Interviewer: The target is 4a-hydroxytetrahydrobiopterin dehydratase: MQWNELNNTITKTFEFNSYLDGIDFVNEVANLAEQENHHPDIEIVYCKVTISLTTHDVGGLTDKDYKLAKLIDDLNI

The starting nanobody, numbered sequentially along its chain, is: EVQLVESGGGLVQPGGSLRLSCAASGFTPGVYKDSWVRQAPGKGLEWVSYIVPAYDFTNYADSVKGRFTISRDNSKNTLYLQMNSLRAEDTASYYCARNRVDDRYEIVWGQGTLVTVSS

Structure prediction before any mutation:
């Protein structure tokens, strides 16, 4: 429900009614990542998609992480 | 010059509620992280919650999730902490702090407001 911060990373798990709804969500996240030139780690386990955001070259969280988190939350889910 | 001023602390019974305020002034435009940090008597600092108002991004320590709510009124430049279901272990001095998201070492602190939760 809420992004968790641990070890300079924010992470959130989204659950879907079907596997393909999760895949559609991942494609939407990928499009946002390309648009913002900032790419999360994405993990798919059945109908759960976990998104993790950090800024590797800084070794922590930046404006890009929080901005992309907001854009992902604003997706229709 | 930049300033943070907390208010709203006081004495409250267990199970009660308080709302803390932190008025900000003098800050230049930017993307900020606004935080509440507390210090119980004789203890170290404990991070409580933060908000990044530009993205309405909030986060909470596990010890306060579901009981405390952070919010910000941008028109008043005021940060709030709504504290519900208060417990004795919430007794502490509560500080607001503010930094640019991209500058985690330049933190501005308020002077604190005391919250005492006691029967």
């Amino acid at each position: 429900m809420q992004w968790n911060e641990l070890n300079n990373t924010i992470t959130k798990t989204f659950e879907f009614n079907s596997y393909l709804d999760g895949i559609d969500f991942v494609n939407e996240v990928a499009n946002l990542a390309e648009q913002e030139n900032h790419h999360p780690d994405i993990e798919i386990v059945y109908c759960k998609v976990t998104i993790s955001l950090t800024t590797h070259d800084v070794g922590g969280l930046t404006d890009k992480d929080y901005k992309l988190a907001k854009l992902i939350d604003d997706l229709n889910i | 010059e930049v300033q943070l001023v907390e208010s709203g602390g006081g004495l409250v019974q267990p199970g009660g509620s308080l709302r803390l305020s932190c008025a900000a002034s003098g800050f230049t435009p930017g993307v900020y992280k606004d935080s509440w940090v507390r210090q119980a008597p004789g203890k170290g600092l404990e991070w409580v919650s933060y908000i990044v108002p530009a993205y309405d991004f909030t986060n909470y320590a596990d010890s306060v999730k579901g009981r405390f709510t952070i919010s910000r009124d941008n028109s008043k430049n005021t940060l709030y902490l709504q504290m519900n279901s208060l417990r004795a272990e919430d007794t502490a001095s509560y500080y607001c702090a503010r930094n640019r998201v991209d500058d985690r070492y330049e933190i501005v602190w308020g002077q604190g407001t005391l919250v005492t939760v006691s029967s």

How does it sit?

Designer: Mostly on its CDR2 loop. The binder's Tyr50, Val52, Tyr55 and Phe57, with Val101 from CDR3, gather around Tyr66 on a target helix. The binder's Asn59 and Tyr60 reach the target's Gln2. All structures and binding effects here come from computation, not measurement.

Interviewer: The first candidate changes the binder's Ala54 to Glu, at a CDR2 position with no steady target contact. Stronger binder, weaker binder, or no change?

Designer: Essentially no predicted change. Glutamate finds no lasting partner either, and the starting design stays.

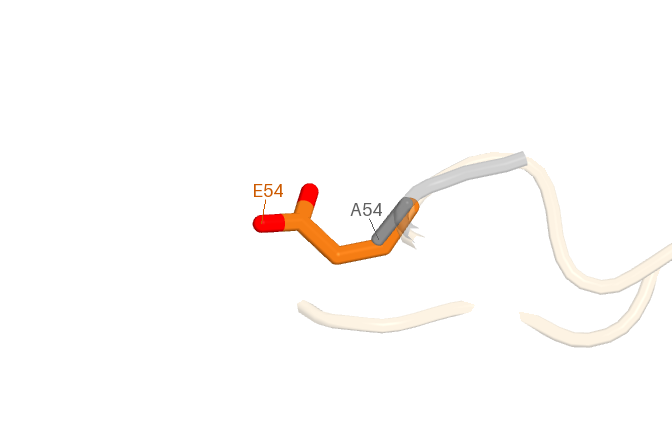
Ala54 to Glu, with no target residue near enough to draw; close-ups show old side chains gray, new ones orange and target residues blue. These views use one predicted model apiece and draw its polar contacts as dashes; the description keeps to bonds found in a majority of the models.

Interviewer: Phe57 packs against the target's Trp3, Ile10, Tyr66 and Ala69. Which way, if any, would Phe57 to Pro move binding?

Designer: Sharply downward, as predicted, with no reliable pose. Proline probably cannot fill that hydrophobic patch and may distort the backbone.

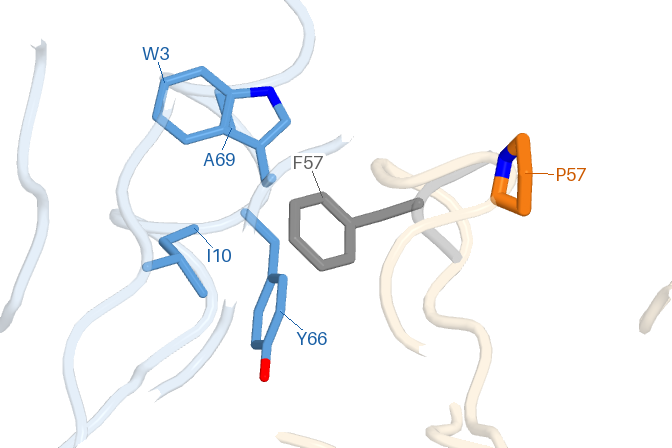
Phe57 to Pro, overlaid on the earlier pose, with target Trp3, Ile10, Tyr66 and Ala69.

Interviewer: Lys33 in CDR1 grazes the target's Tyr66, while Asn99 in CDR3 has no steady contact. Does Lys33 to Leu with Asn99 to His improve binding?

Designer: No, predicted binding is far worse, and the placement becomes uncertain. Such sparse contacts don't explain it; either residue might support the loops.

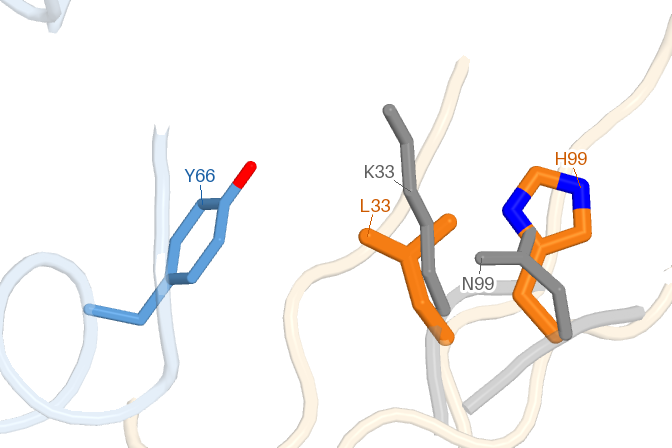
Lys33 to Leu and Asn99 to His, overlaid on the earlier pose, with target Tyr66.

Interviewer: Next come Thr58 to Ile and Glu106 to Asn. Thr58 brushes the target's Gln2 and Trp3; Glu106 has no lasting contact. Should I worry about binding?

Designer: No, the pair is expected to enhance it. Ile58 only brushes Gln2 and Asn106 has no partner, but the binder's Asp56 gains a salt bridge to the target's Lys70. That may explain the gain, though neither substitution can be credited alone. Both carry forward in the best design so far.

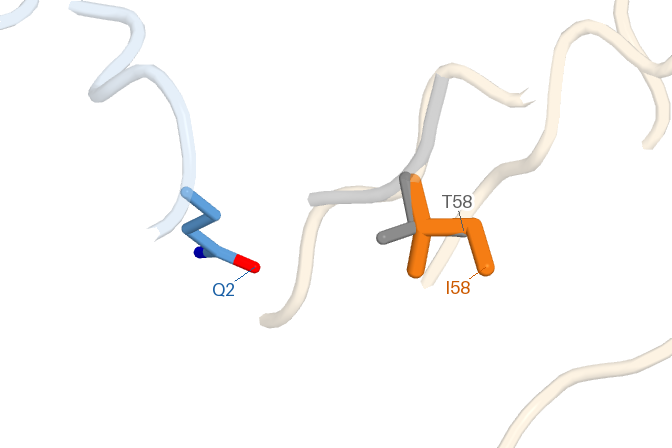
Thr58 to Ile, with target Gln2.

Interviewer: Val31 lightly touches the target's Asp63. Compared with the best design so far, has binding improved with Val31 to Thr and the noncontacting Asn106 back to Glu?

Designer: No, modelled binding has declined. Thr31 hydrogen-bonds to Asp63, while Glu106 still makes no steady contact. The new bond may not repay the cost of shedding water, or restoring the negative charge may hurt.

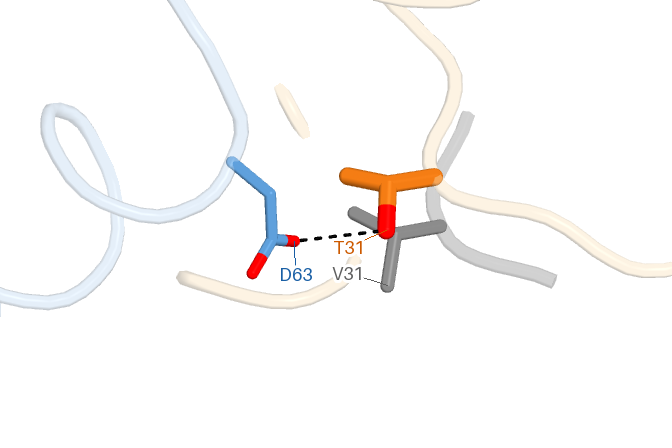
Val31 to Thr, with target Asp63.

Interviewer: Asp56 holds that salt bridge, and Arg104 skims the target's Val58, Gly59 and Gly60. Do Asp56 to Leu and Arg104 to Lys make a better binder?

Designer: No, a poorer one by prediction. Leucine cannot pair with Lys70, and Lys104 just grazes the target's Asn8. The binder's Tyr60 gains a backbone hydrogen bond to Gln2, but Tyr50 loses its bond to Tyr66 and Val101 leaves the target's Thr62. The lost charge pair plausibly contributes.

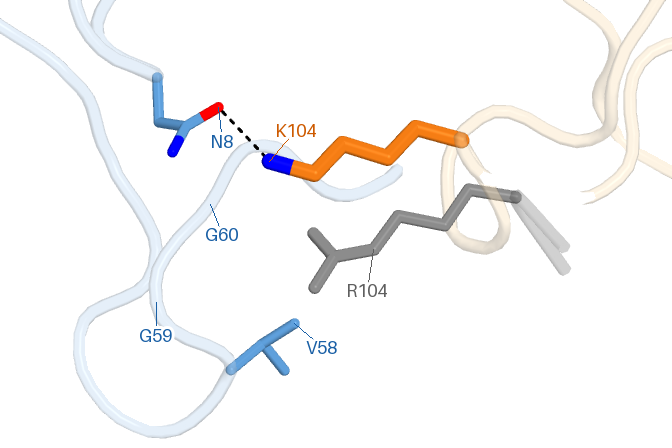
Arg104 to Lys, with target Asn8, Val58, Gly59 and Gly60.

Interviewer: Now Val31 to Ile and Tyr55 to Arg. Val31 grazes Asp63; Tyr55 hydrogen-bonds to it and packs along the target's Asp63, Tyr66, Lys67 and Lys70. Stronger, weaker or unchanged?

Designer: Much weaker in the prediction, without a dependable pose. I suspect the arginine, which replaces a broad aromatic ring with positive charge beside the target's lysines.

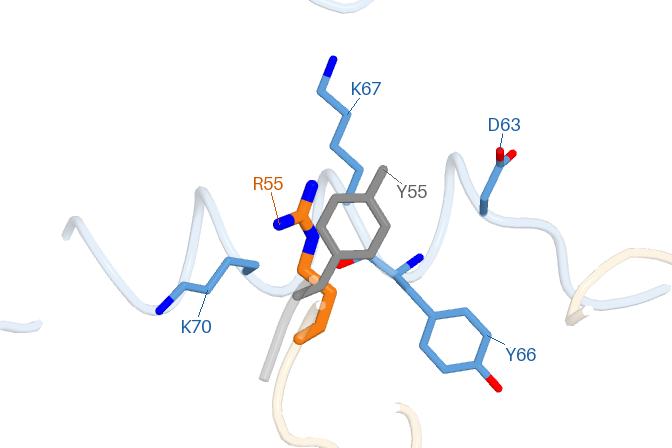
Tyr55 to Arg, with target Asp63, Tyr66, Lys67 and Lys70.

Interviewer: In what direction would Phe57 to Leu, alone on the patch around Trp3 and Ile10, move binding?

Designer: Steeply downward, according to the model. Leucine keeps Trp3, Tyr66 and Ala69 but misses Ile10. The binder's Lys33 gains a salt bridge to the target's Glu5, yet the Tyr50 bond to Tyr66 and Val101's packing on Thr62 disappear. Hydrophobicity seems insufficient without the ring's reach and flat shape.

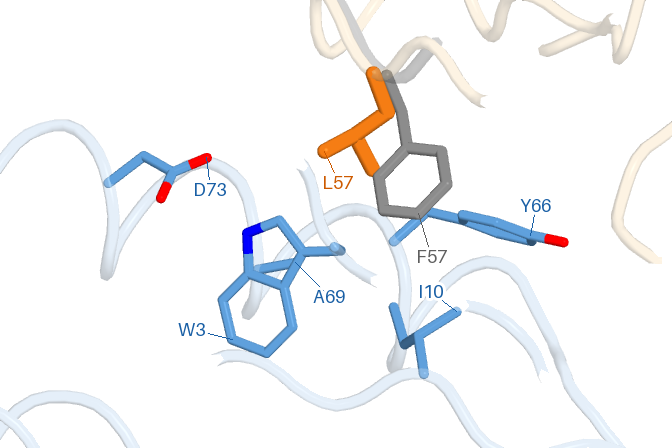
Phe57 to Leu, with target Trp3, Ile10, Tyr66, Ala69 and Asp73.

Interviewer: Val101 rests against the target's Thr62, Asp63 and Tyr66. Does Val101 to Lys improve binding?

Designer: No, computed binding is far worse, and no convincing pose emerges. Even with Asp63 nearby, a long charged chain probably fits badly where compact valine packs.

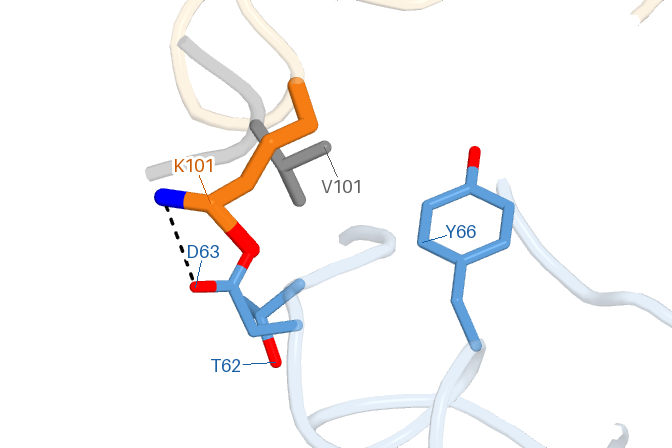
Val101 to Lys, with target Thr62, Asp63 and Tyr66.

Interviewer: Take Asp56 to Met and Phe57 to Asn, at the Lys70 salt bridge and the hydrophobic patch. Is there reason to worry?

Designer: Yes, binding is predicted to worsen greatly, with the pose unresolved. Methionine lacks the charge and asparagine is small and polar, so both probably suit their surroundings poorly.

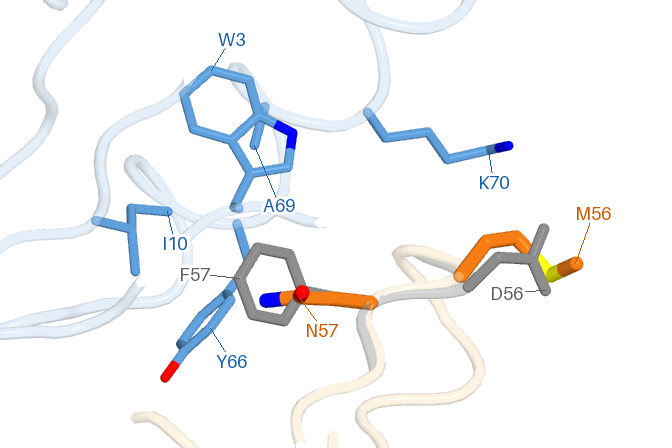
Asp56 to Met and Phe57 to Asn, overlaid on the earlier pose, with target Trp3, Ile10, Tyr66, Ala69 and Lys70.

Interviewer: Tyr50 packs against and hydrogen-bonds to the target's Glu5 and Tyr66; Val31 grazes Asp63. Has binding improved with Tyr50 to Leu and Val31 to Ile?

Designer: No, predicted binding has fallen. Ile31 still grazes Asp63, and Leu50 scarcely reaches Glu5. Lys33 pairs with Glu5, but Phe57 loses Ala69 and Asn59 loses its bond to Gln2. Tyrosine's missing ring and hydroxyl are the likely cause. A pose survives with Ile31 here, which adds to the suspicion on Arg55 earlier.

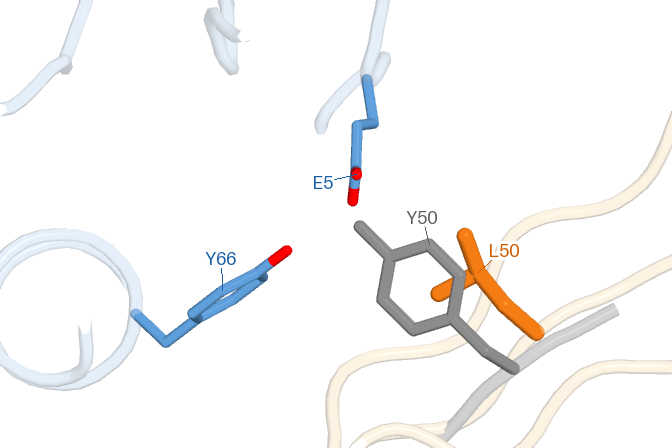
Tyr50 to Leu, with target Glu5 and Tyr66.

Interviewer: Is a candidate with Phe57 to Ile, on the hydrophobic patch, and Ile58 to Gln, at the fringe by Gln2, the better binder?

Designer: No, it is modelled as far poorer. Ile57 packs only on Tyr66, and Gln58 brushes Gln2 and Trp3. The contacts from Asp56 to Lys70, Asn59 to Gln2 and Val101 to Thr62 all go. An underfilled patch may loosen the surrounding interface.

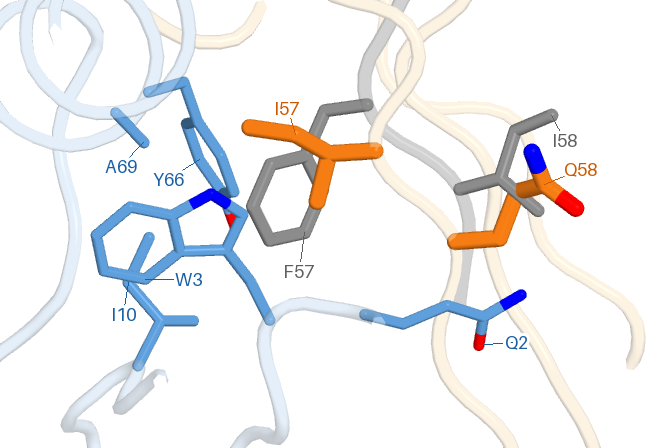
Phe57 to Ile and Ile58 to Gln, with target Gln2, Trp3, Ile10, Tyr66 and Ala69.

Interviewer: Asn59 hydrogen-bonds to the target's Gln2, and Ala54 has no steady partner. Where do Asn59 to Thr and Ala54 to Glu fall: stronger, weaker or unchanged?

Designer: Stronger, the prediction says. Thr59 keeps the Gln2 bond and adds one to the target's Trp3 backbone. The binder's Tyr60 backbone bonds to Gln2, and its Lys65 packs there too. Glu54 makes no steady contact and was neutral alone earlier, so threonine's short reach to the backbone is the likelier explanation. Both join the best design so far.

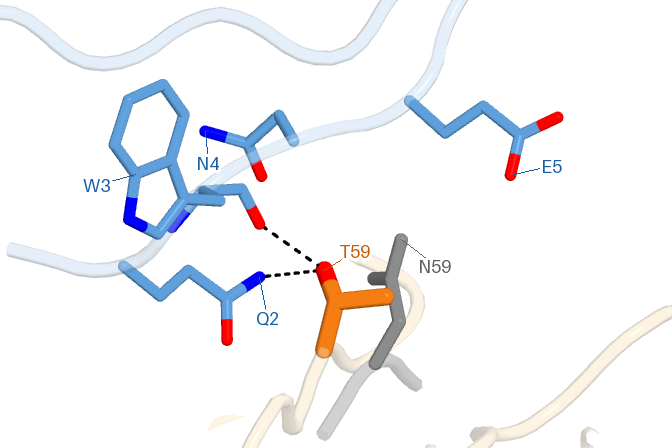
Asn59 to Thr, with target Gln2, Trp3, Asn4 and Glu5.

Interviewer: Arg100 in CDR3 has no steady target contact. Which way would Arg100 to Ile move binding?

Designer: Upward, by prediction. Ile100 makes no steady contact either, but the binder's Asp102 gains a hydrogen bond to the target's Asp63 backbone, while Thr59, Tyr60 and Lys65 let go of Gln2. The effect looks indirect, perhaps a resettling of CDR3. This becomes the best design so far.

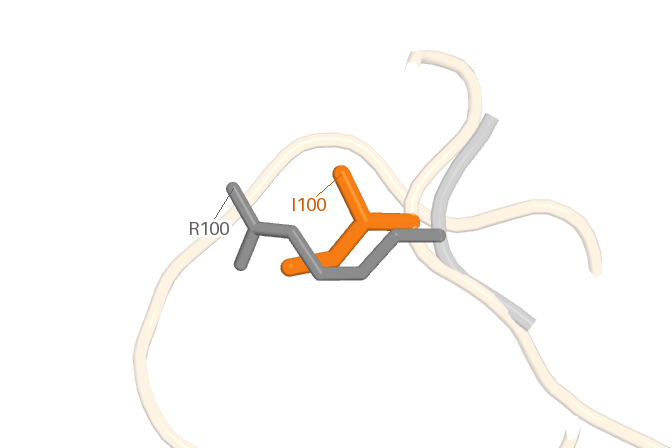
Arg100 to Ile, with no target residue near enough to draw.

Interviewer: Thr59 bonds to the Trp3 backbone, and Phe57 covers the hydrophobic patch. Does Phe57 to Leu with Thr59 to Asp improve binding?

Designer: No, expected binding drops heavily, and the pose is unreliable. Leu57 was already costly alone, so this says little about aspartate.

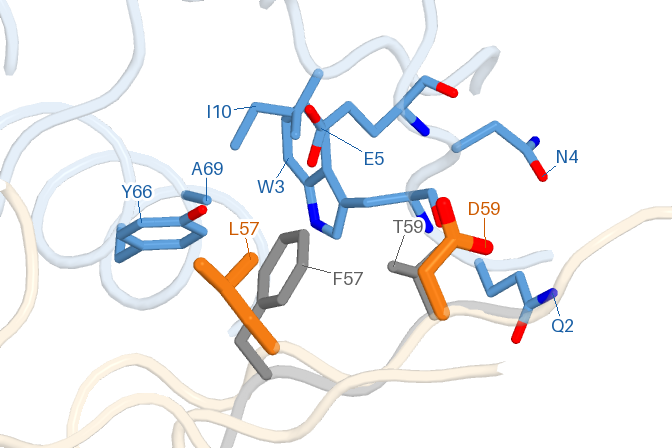
Phe57 to Leu and Thr59 to Asp, overlaid on the earlier pose, with target residues including Gln2, Trp3, Ile10 and Tyr66.

Interviewer: Lys33 now grazes Glu5, and Tyr55 lies along the target helix, bonded to Asp63. Might Lys33 to Pro and Tyr55 to Gln wreck binding?

Designer: Yes, the model predicts a large loss and no settled placement. Glutamine can hydrogen-bond but lacks the ring's packing surface, and proline might also disturb CDR1.

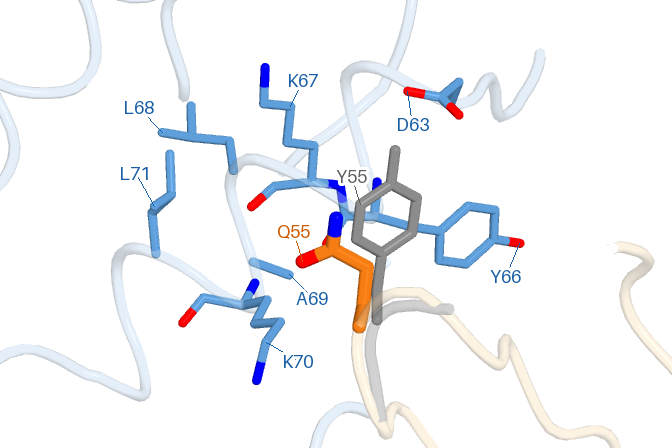
Tyr55 to Gln, overlaid on the earlier pose, with target residues including Asp63, Tyr66, Lys67 and Lys70.

Interviewer: Has binding improved with Tyr55 to Asp and Phe57 to Met, replacing the rings on the helix and the patch?

Designer: No, computed binding has declined severely, leaving no trustworthy pose. Aspartate may be repelled by Asp63 despite the nearby lysines, and flexible methionine probably imitates a flat ring poorly.

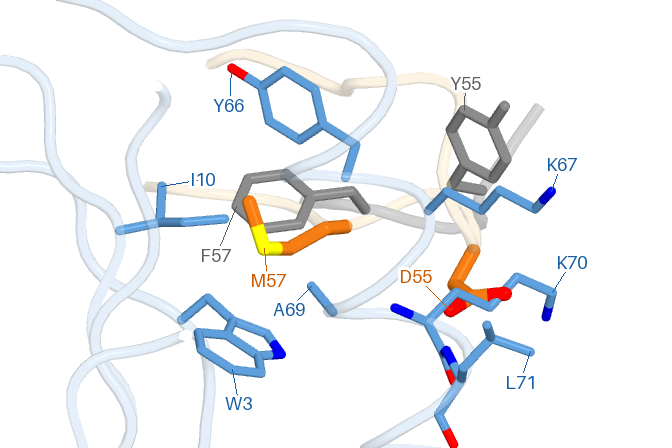
Tyr55 to Asp and Phe57 to Met, overlaid on the earlier pose, with target residues including Trp3, Ile10, Tyr66 and Lys70.

Interviewer: Arg104 now hydrogen-bonds to the target's Val58 backbone, and Phe57 still covers its patch. Do Arg104 to Tyr and Phe57 to Leu give a better binder?

Designer: No, a far poorer one is predicted, with no clear pose. Leu57 could account for that, leaving tyrosine's own effect unknown.

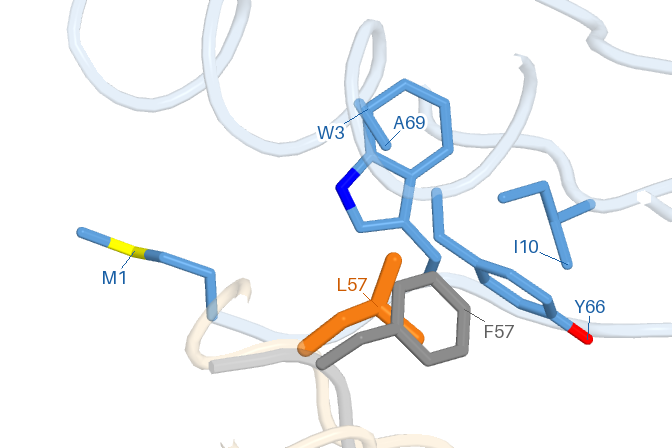
Phe57 to Leu, with target Met1, Trp3, Ile10, Tyr66 and Ala69.

Interviewer: Which design is best overall?

Designer: The one carrying Ala54 to Glu, Thr58 to Ile, Asn59 to Thr, Arg100 to Ile and Glu106 to Asn. It is predicted to bind far better than the start, with a confidently modelled interface. Its sequence is: EVQLVESGGGLVQPGGSLRLSCAASGFTPGVYKDSWVRQAPGKGLEWVSYIVPEYDFITYADSVKGRFTISRDNSKNTLYLQMNSLRAEDTASYYCARNIVDDRYNIVWGQGTLVTVSS

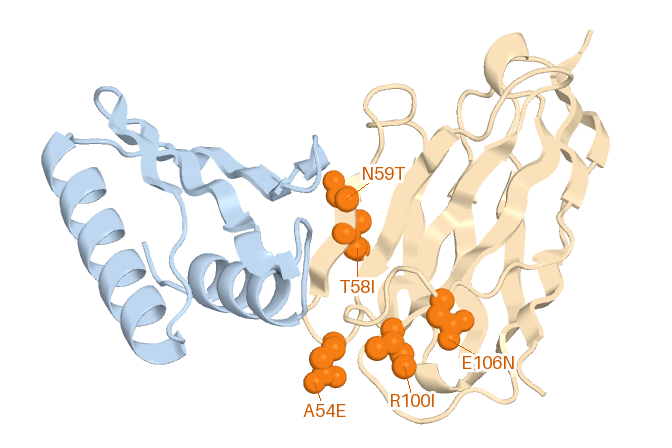
The final complex, target pale blue and binder pale orange, with side chains that differ from the start as orange spheres.

Interviewer: So what does this target want from a binder?

Designer: The predictions favor an aromatic core around the target's Tyr66. On the binder, that means Phe57 spanning Trp3, Ile10 and Ala69, Tyr55 lying along the helix and bonding to Asp63, and Tyr50 bonding to Glu5 and Tyr66. Compact hydrophobic Val52 and Val101 complete the packing.

Around that core, they favor a negative charge at binder position 56 for Lys70 and a small hydroxyl side chain at 59 for the Trp3 backbone. The binder's Lys65, Asp102 and Arg104 add hydrogen bonds to the target's Asn4 and the backbones of Asp63 and Val58. Isoleucine is preferred to arginine at 100, even without direct contact.

They argue against lysine at 101 and against giving up the rings, most clearly at 57, since the substitutions at 50 and 55 always came paired with another. An extra hydrogen bond or salt bridge is not expected to compensate for lost core packing.